The target was a YabP/YqfC family sporulation protein from Erysipelotrichaceae.

Target sequence: MITMKRDQLMIEQYRRIRRAQSDQVEVEMEGYVLIIEGSDLVMQAMTKDEILLQGSLRCVRVAADAQ

Starting minibinder: SVKKGKLIETFIIEGDLEKELKRVRKESAKAFEKADEVEIKVKFKGYSEKDAQEAFLKKFLIVPEAAKGKSFIITKEVN

Predicted complex (target, then binder):
Amino acid sequence: MITMKRDQLMIEQYRRIRRAQSDQVEVEMEGYVLIIEGSDLVMQAMTKDEILLQGSLRCVRVAADAQ
Amino acid sequence: SVKKGKLIETFIIEGDLEKELKRVRKESAKAFEKADEVEIKVKFKGYSEKDAQEAFLKKFLIVPEAAKGKSFIITKEVN
Repeated sequence: MITMKRDQLMIEQYRRIRRAQSDQVEVEMEGYVLIIEGSDLVMQAMTKDEILLQGSLRCVRVAADAQ
Repeated sequence: SVKKGKLIETFIIEGDLEKELKRVRKESAKAFEKADEVEIKVKFKGYSEKDAQEAFLKKFLIVPEAAKGKSFIITKEVN
């Protein structure tokens, strides 16, 4: 069952983690970089290419690769 | 190709959360059609931090098709 009550972010099919700090997580995705800023950020691996991000999120940035 | 500069849009969410989220998604899609780089600021008024974050994540998961392949920033503020 998928619930919409979660306040956590699931990141799927990531290529690698570029940075993981309590205030910033940078994830290399296919074709873009996902940058998440906040506080008390904690990553927990769910499967080989899936991670659950917990904590307070303030900003989500997507930086697409060059056109 | 680069067509336009950066566009910053601010949306205030209060009252009916589901109705407001639907509105913001529709309006933000128009912003992505106008610019190559977009920043969306979402201000949640009258909600707890937990409720605002849940809603914020729900909005991110349904990012408009117009935003695919583009760079963007979505920022949450809770009042």

All structures and effects on binding described here were predicted by a model, and none was measured in a lab.

## Variant 1: I73V

I73, on the binder's third strand, lay against target R61. Shortening it to valine left predicted binding about the same, so the starting design remained the running best. Valine kept the contact, suggesting that the extra carbon added little.

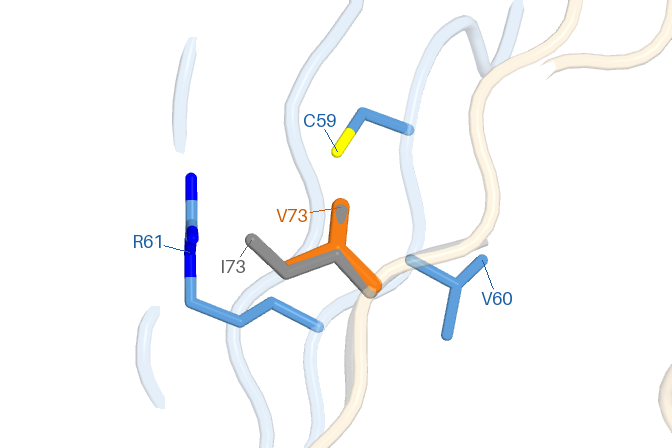
I73V near target C59, V60 and R61, with the old side chain gray, the new one orange and target residues blue. The close-ups each come from a single predicted structure, whose polar contacts are dashed; only those that persist from model to model count as bonds in the text.

## Variant 2: E54L, L57H, I74R

On binder helix 2, E54 touched target M4 and R6, and L57 touched target D7, Q8 and L9. Binder I74 shared a backbone hydrogen bond with target V60. Together the edits were predicted to weaken binding greatly and were dropped. No reliable pose emerged, leaving the cause unclear.

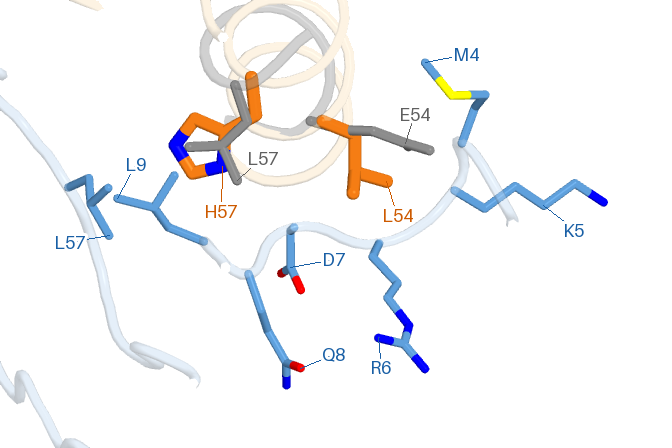
L57H and E54L, overlaid on the earlier pose, near target M4, R6, D7 and L9.

## Variant 3: E54K, K70I, K76N

Binder E54 rested on target M4 and R6, K70 grazed target V62 and A64, and K76 hydrogen-bonded to the target backbone at L57 and R58. Predicted binding weakened sharply, and the set was discarded. The model could not place the binder confidently, so no contacts explain the loss.

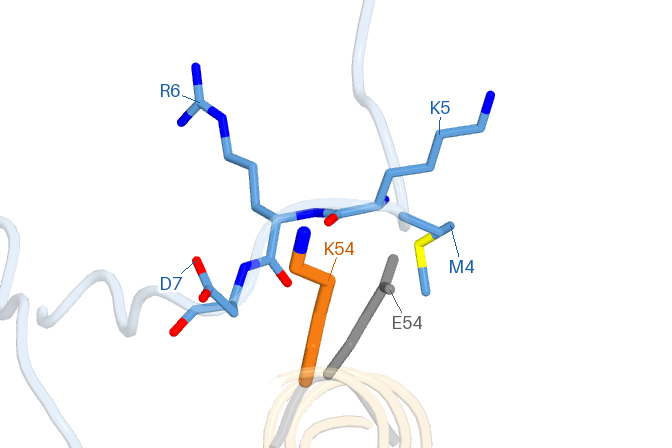
E54K, overlaid on the earlier pose, beside target M4, K5, R6 and D7.

## Variant 4: K34E, L57M, I73V

Binder K34 had no steady partner on the target, L57 met target D7, Q8 and L9, and I73 met target R61. The combination made little difference to predicted binding and was not kept. Methionine reached target M4, L9 and L57, but binder Q53 lost target D7 and binder F60 lost target V60, so gains and losses may have cancelled.

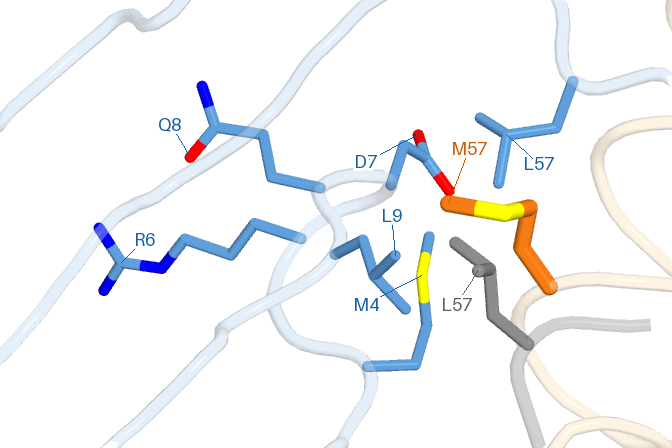
L57M among target M4, D7, L9 and L57.

## Variant 5: K50Y, L57H, K70M

Binder L57 sat on target D7, Q8 and L9, while K50 brushed target D7 and K70 brushed target V62 and A64. This variant was predicted to weaken binding, and the starting design stayed. Histidine touched target D7 and L57 but missed L9, and binder Q53 lost two of its bonds to the target backbone. A polar ring may suit this partly greasy spot poorly, though the edit was not isolated.

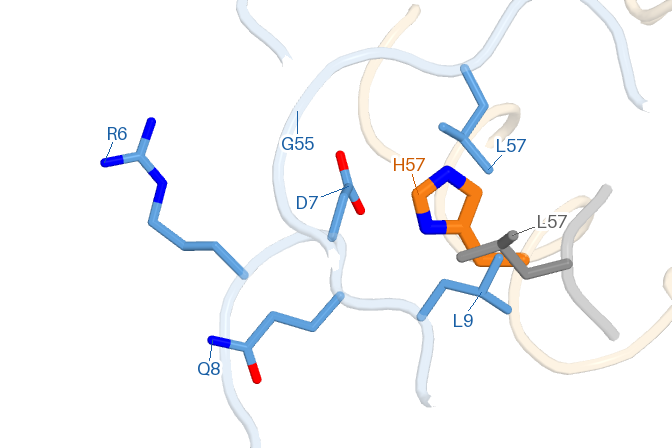
L57H near target D7, Q8, L9 and L57.

## Variant 6: Q53N, L57M, I73V

Binder Q53 hydrogen-bonded to the backbone of target D7, G55 and L57. Binder L57 covered target D7 through L9, and I73 touched target R61. The edits were predicted to strengthen binding and became the running best.

Asparagine kept the bonds to target G55 and L57, methionine touched target D7, L9 and L57, and valine stayed on R61. Binder F56 and L61 also gained nonpolar contacts. Since L57M and I73V had brought no gain in variant 4, the shorter amide may have let the helix settle better, perhaps in concert with methionine.

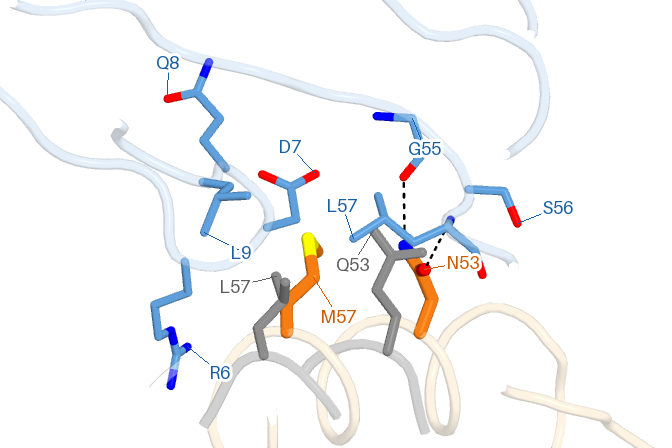
L57M and Q53N near target D7, L9, G55, S56 and L57.

## Variant 7: E49L, F56W, F72L

Binder E49 grazed target S56, F56 lay on target L57 and V60, and F72 both touched target V62 and paired with its backbone. Much weaker binding was predicted, and the edits were dropped. There was no dependable pose, although reshaping both phenylalanines could have spoiled the hydrophobic fit.

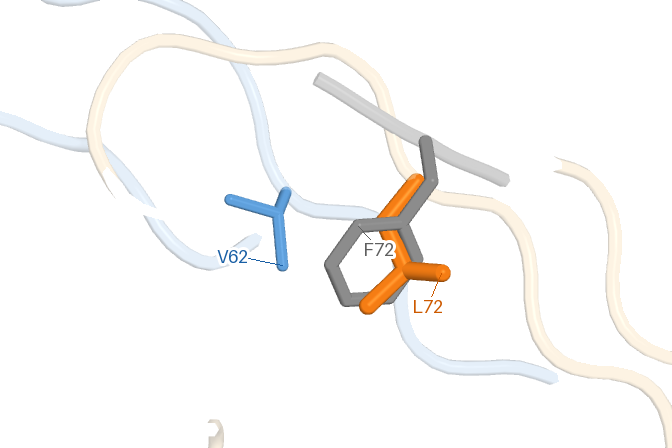
F72L beside target V62.

## Variant 8: L7K, V42L, K59M

These binder residues, on strand 1, strand 2 and helix 2 respectively, made no steady target contact. The trio was predicted to strengthen binding greatly and was carried forward. The new side chains also stayed off the target, but binder E54, M57 and K58 now reached target M4. An indirect shift of helix 2 is plausible, though no single edit can be credited.

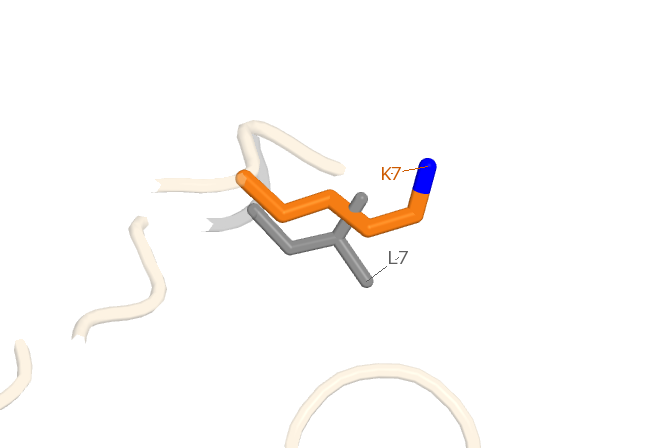
L7K, with no target residue close enough to be drawn.

## Variant 9: P64L

P64, in binder helix 2, had no lasting contact with the target. Leucine there strengthened predicted binding, giving a new running best. It reached target I2 and V62, while binder F60 picked up target L34. Leucine probably extended the helix's hydrophobic face, and it may also have steadied the helix by restoring the backbone NH that proline lacks.

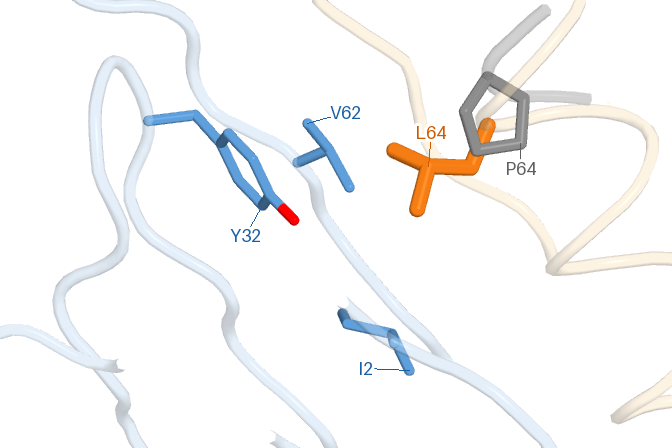
P64L near target I2, Y32 and V62.

## Variant 10: N53L, F60V, K76N

Binder N53 bonded to the backbone of target G55 and L57, and K76 to that of target L57 and R58. Binder F60 spanned target I2, L9, L34 and V60. Binding was predicted to weaken, so the running best stood.

Leucine lost the N53 hydrogen bonds, valine reached only target V60, and asparagine kept the pairing with target R58 but lost the bond to L57. Both the missing bonds and the reduced bulk may have contributed.

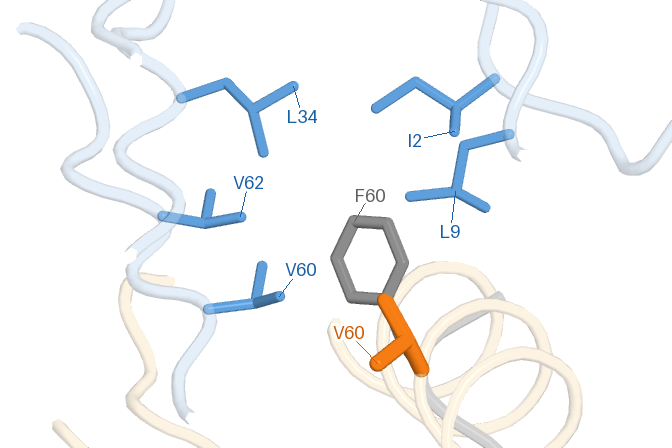
F60V among target I2, L9, L34, V60 and V62.

## Variant 11: E54R

Binder E54 sat against the likewise negative target D7. Reversing its charge left predicted binding essentially unchanged, and the edit was not kept. Arginine formed a salt bridge with D7, but competition from water may have made that pair worth little.

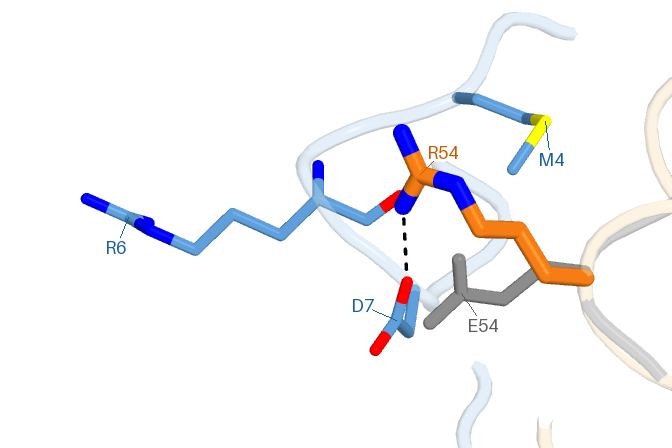
E54R beside target M4, R6 and D7.

## Variant 12: L61N, K70F, S71I

Binder L61 covered target I2, T3 and M4. In the binder's loop, K70 skimmed target V62 and A64, and S71 bonded to the A64 backbone. The model predicted a large weakening of binding, and the variant was rejected.

Asparagine only grazed target I2 and T3, phenylalanine hardly reached V62, and isoleucine touched A64 without the hydrogen bond. Lost hydrophobic cover and the lost bond are both possible causes.

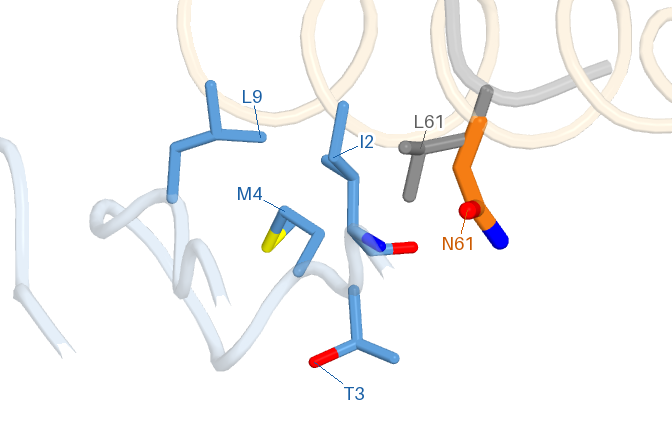
L61N near target I2, T3, M4 and L9.

## Variant 13: T75E

T75, on binder strand 3, leaned on target C59. Glutamate was predicted to leave binding much as it was, so threonine stayed. The contact survived, suggesting a tolerant position.

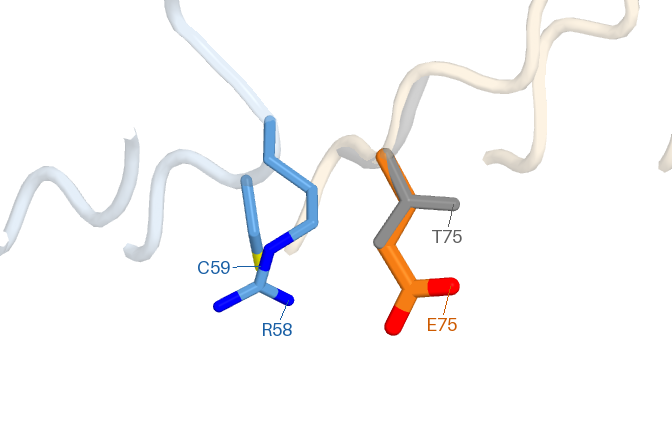
T75E beside target R58 and C59.

## Variant 14: E54F

This edit replaced the binder glutamate next to target D7 with an aromatic ring. Predicted binding hardly moved, and the running best was retained. Phenylalanine touched target M4 as well as D7, perhaps too peripherally to matter.

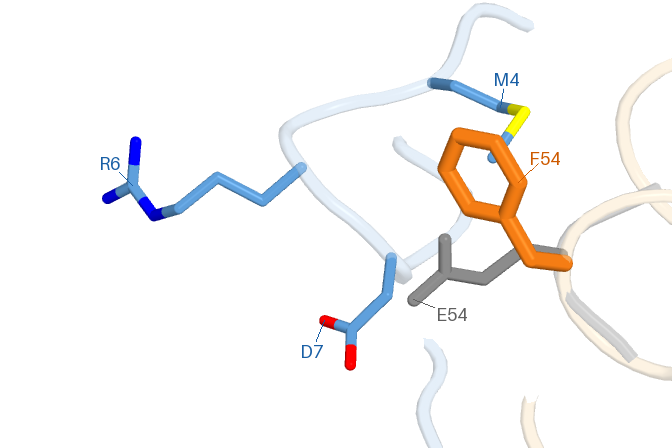
E54F near target M4, R6 and D7.

## Variant 15: I74V

Binder I74 lay against target V60 and paired with its backbone. No real change in binding was predicted for valine, which was not adopted. Both interactions remained, probably because valine is also β-branched and suits a strand.

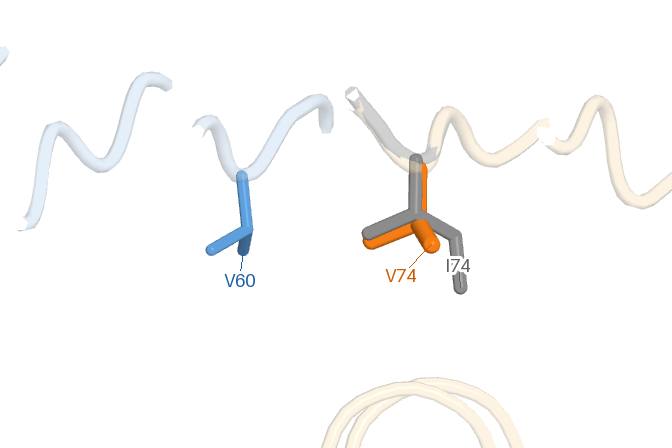
I74V beside target V60.

## Variant 16: K58H, L61N, F72I

Binder K58 touched target M4, L61 touched target I2 through M4, and F72 paired with target V62. These edits were predicted to weaken binding severely and were discarded. Isoleucine preserved the V62 interactions, but histidine left the target and asparagine only brushed target L9. This second large loss involving L61N suggests that the leucine mattered, though it was never changed alone.

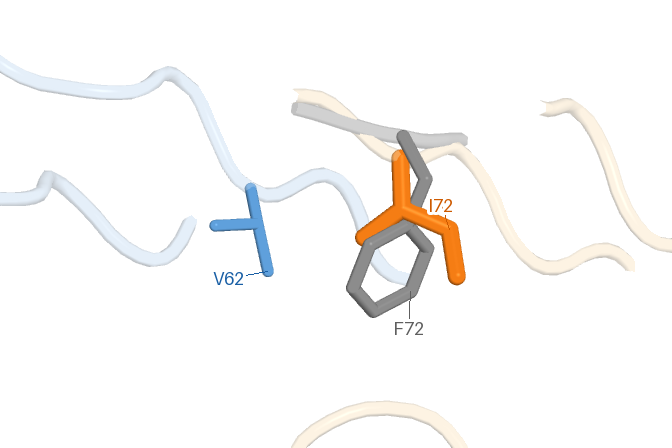
F72I beside target V62.

## Variant 17: E54Y

Tyrosine took the place of binder E54, the neighbour of target D7. Predicted binding stayed about level, and the edit was not kept. Like phenylalanine, it touched target M4 and D7, so extra contact here seemed to offer little.

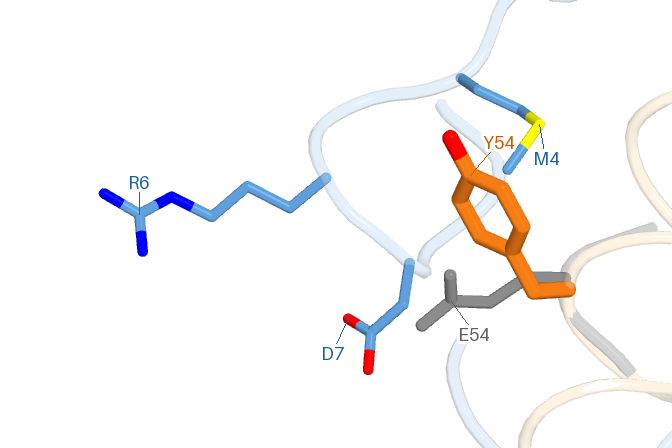
E54Y near target M4, R6 and D7.

## The final design and what the target wants

The best design overall was variant 9, which carried L7K, V42L, Q53N, L57M, K59M, P64L and I73V and was predicted to bind far more strongly than the start.

Final sequence: SVKKGKKIETFIIEGDLEKELKRVRKESAKAFEKADEVEIKLKFKGYSEKDANEAFMKMFLIVLEAAKGKSFVITKEVN

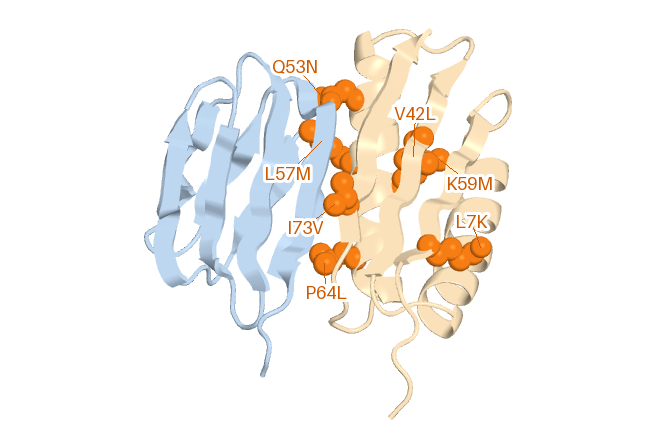
The final complex, with the target pale blue, the binder pale orange and side chains that differ from the start as orange spheres.

The predictions favored a binder strand whose F72, I74 and K76 paired backbones with target V62, V60 and R58. Beside it, they favored a hydrophobic helix face of F56, M57, F60, L61 and L64, covering target I2, M4, L9, L34, L57, V60 and V62. Leucine at binder position 64 was the only gain traced to a single edit. Small polar side chains, binder N53 and S71, bonded to the target backbone at either end.

Binder positions 73 and 74 accepted either isoleucine or valine, and 75 accepted glutamate. Neither a salt bridge nor an aromatic ring at 54 improved predicted binding, whereas a group of edits without direct target contacts did.

The predictions disfavored variants with polar residues at binder 57 or 61, replacements for the phenylalanines at 56, 60 and 72, or loss of the side-chain hydrogen bonds at 53, 71 and 76. Each of these cautions rests on edits made in combination.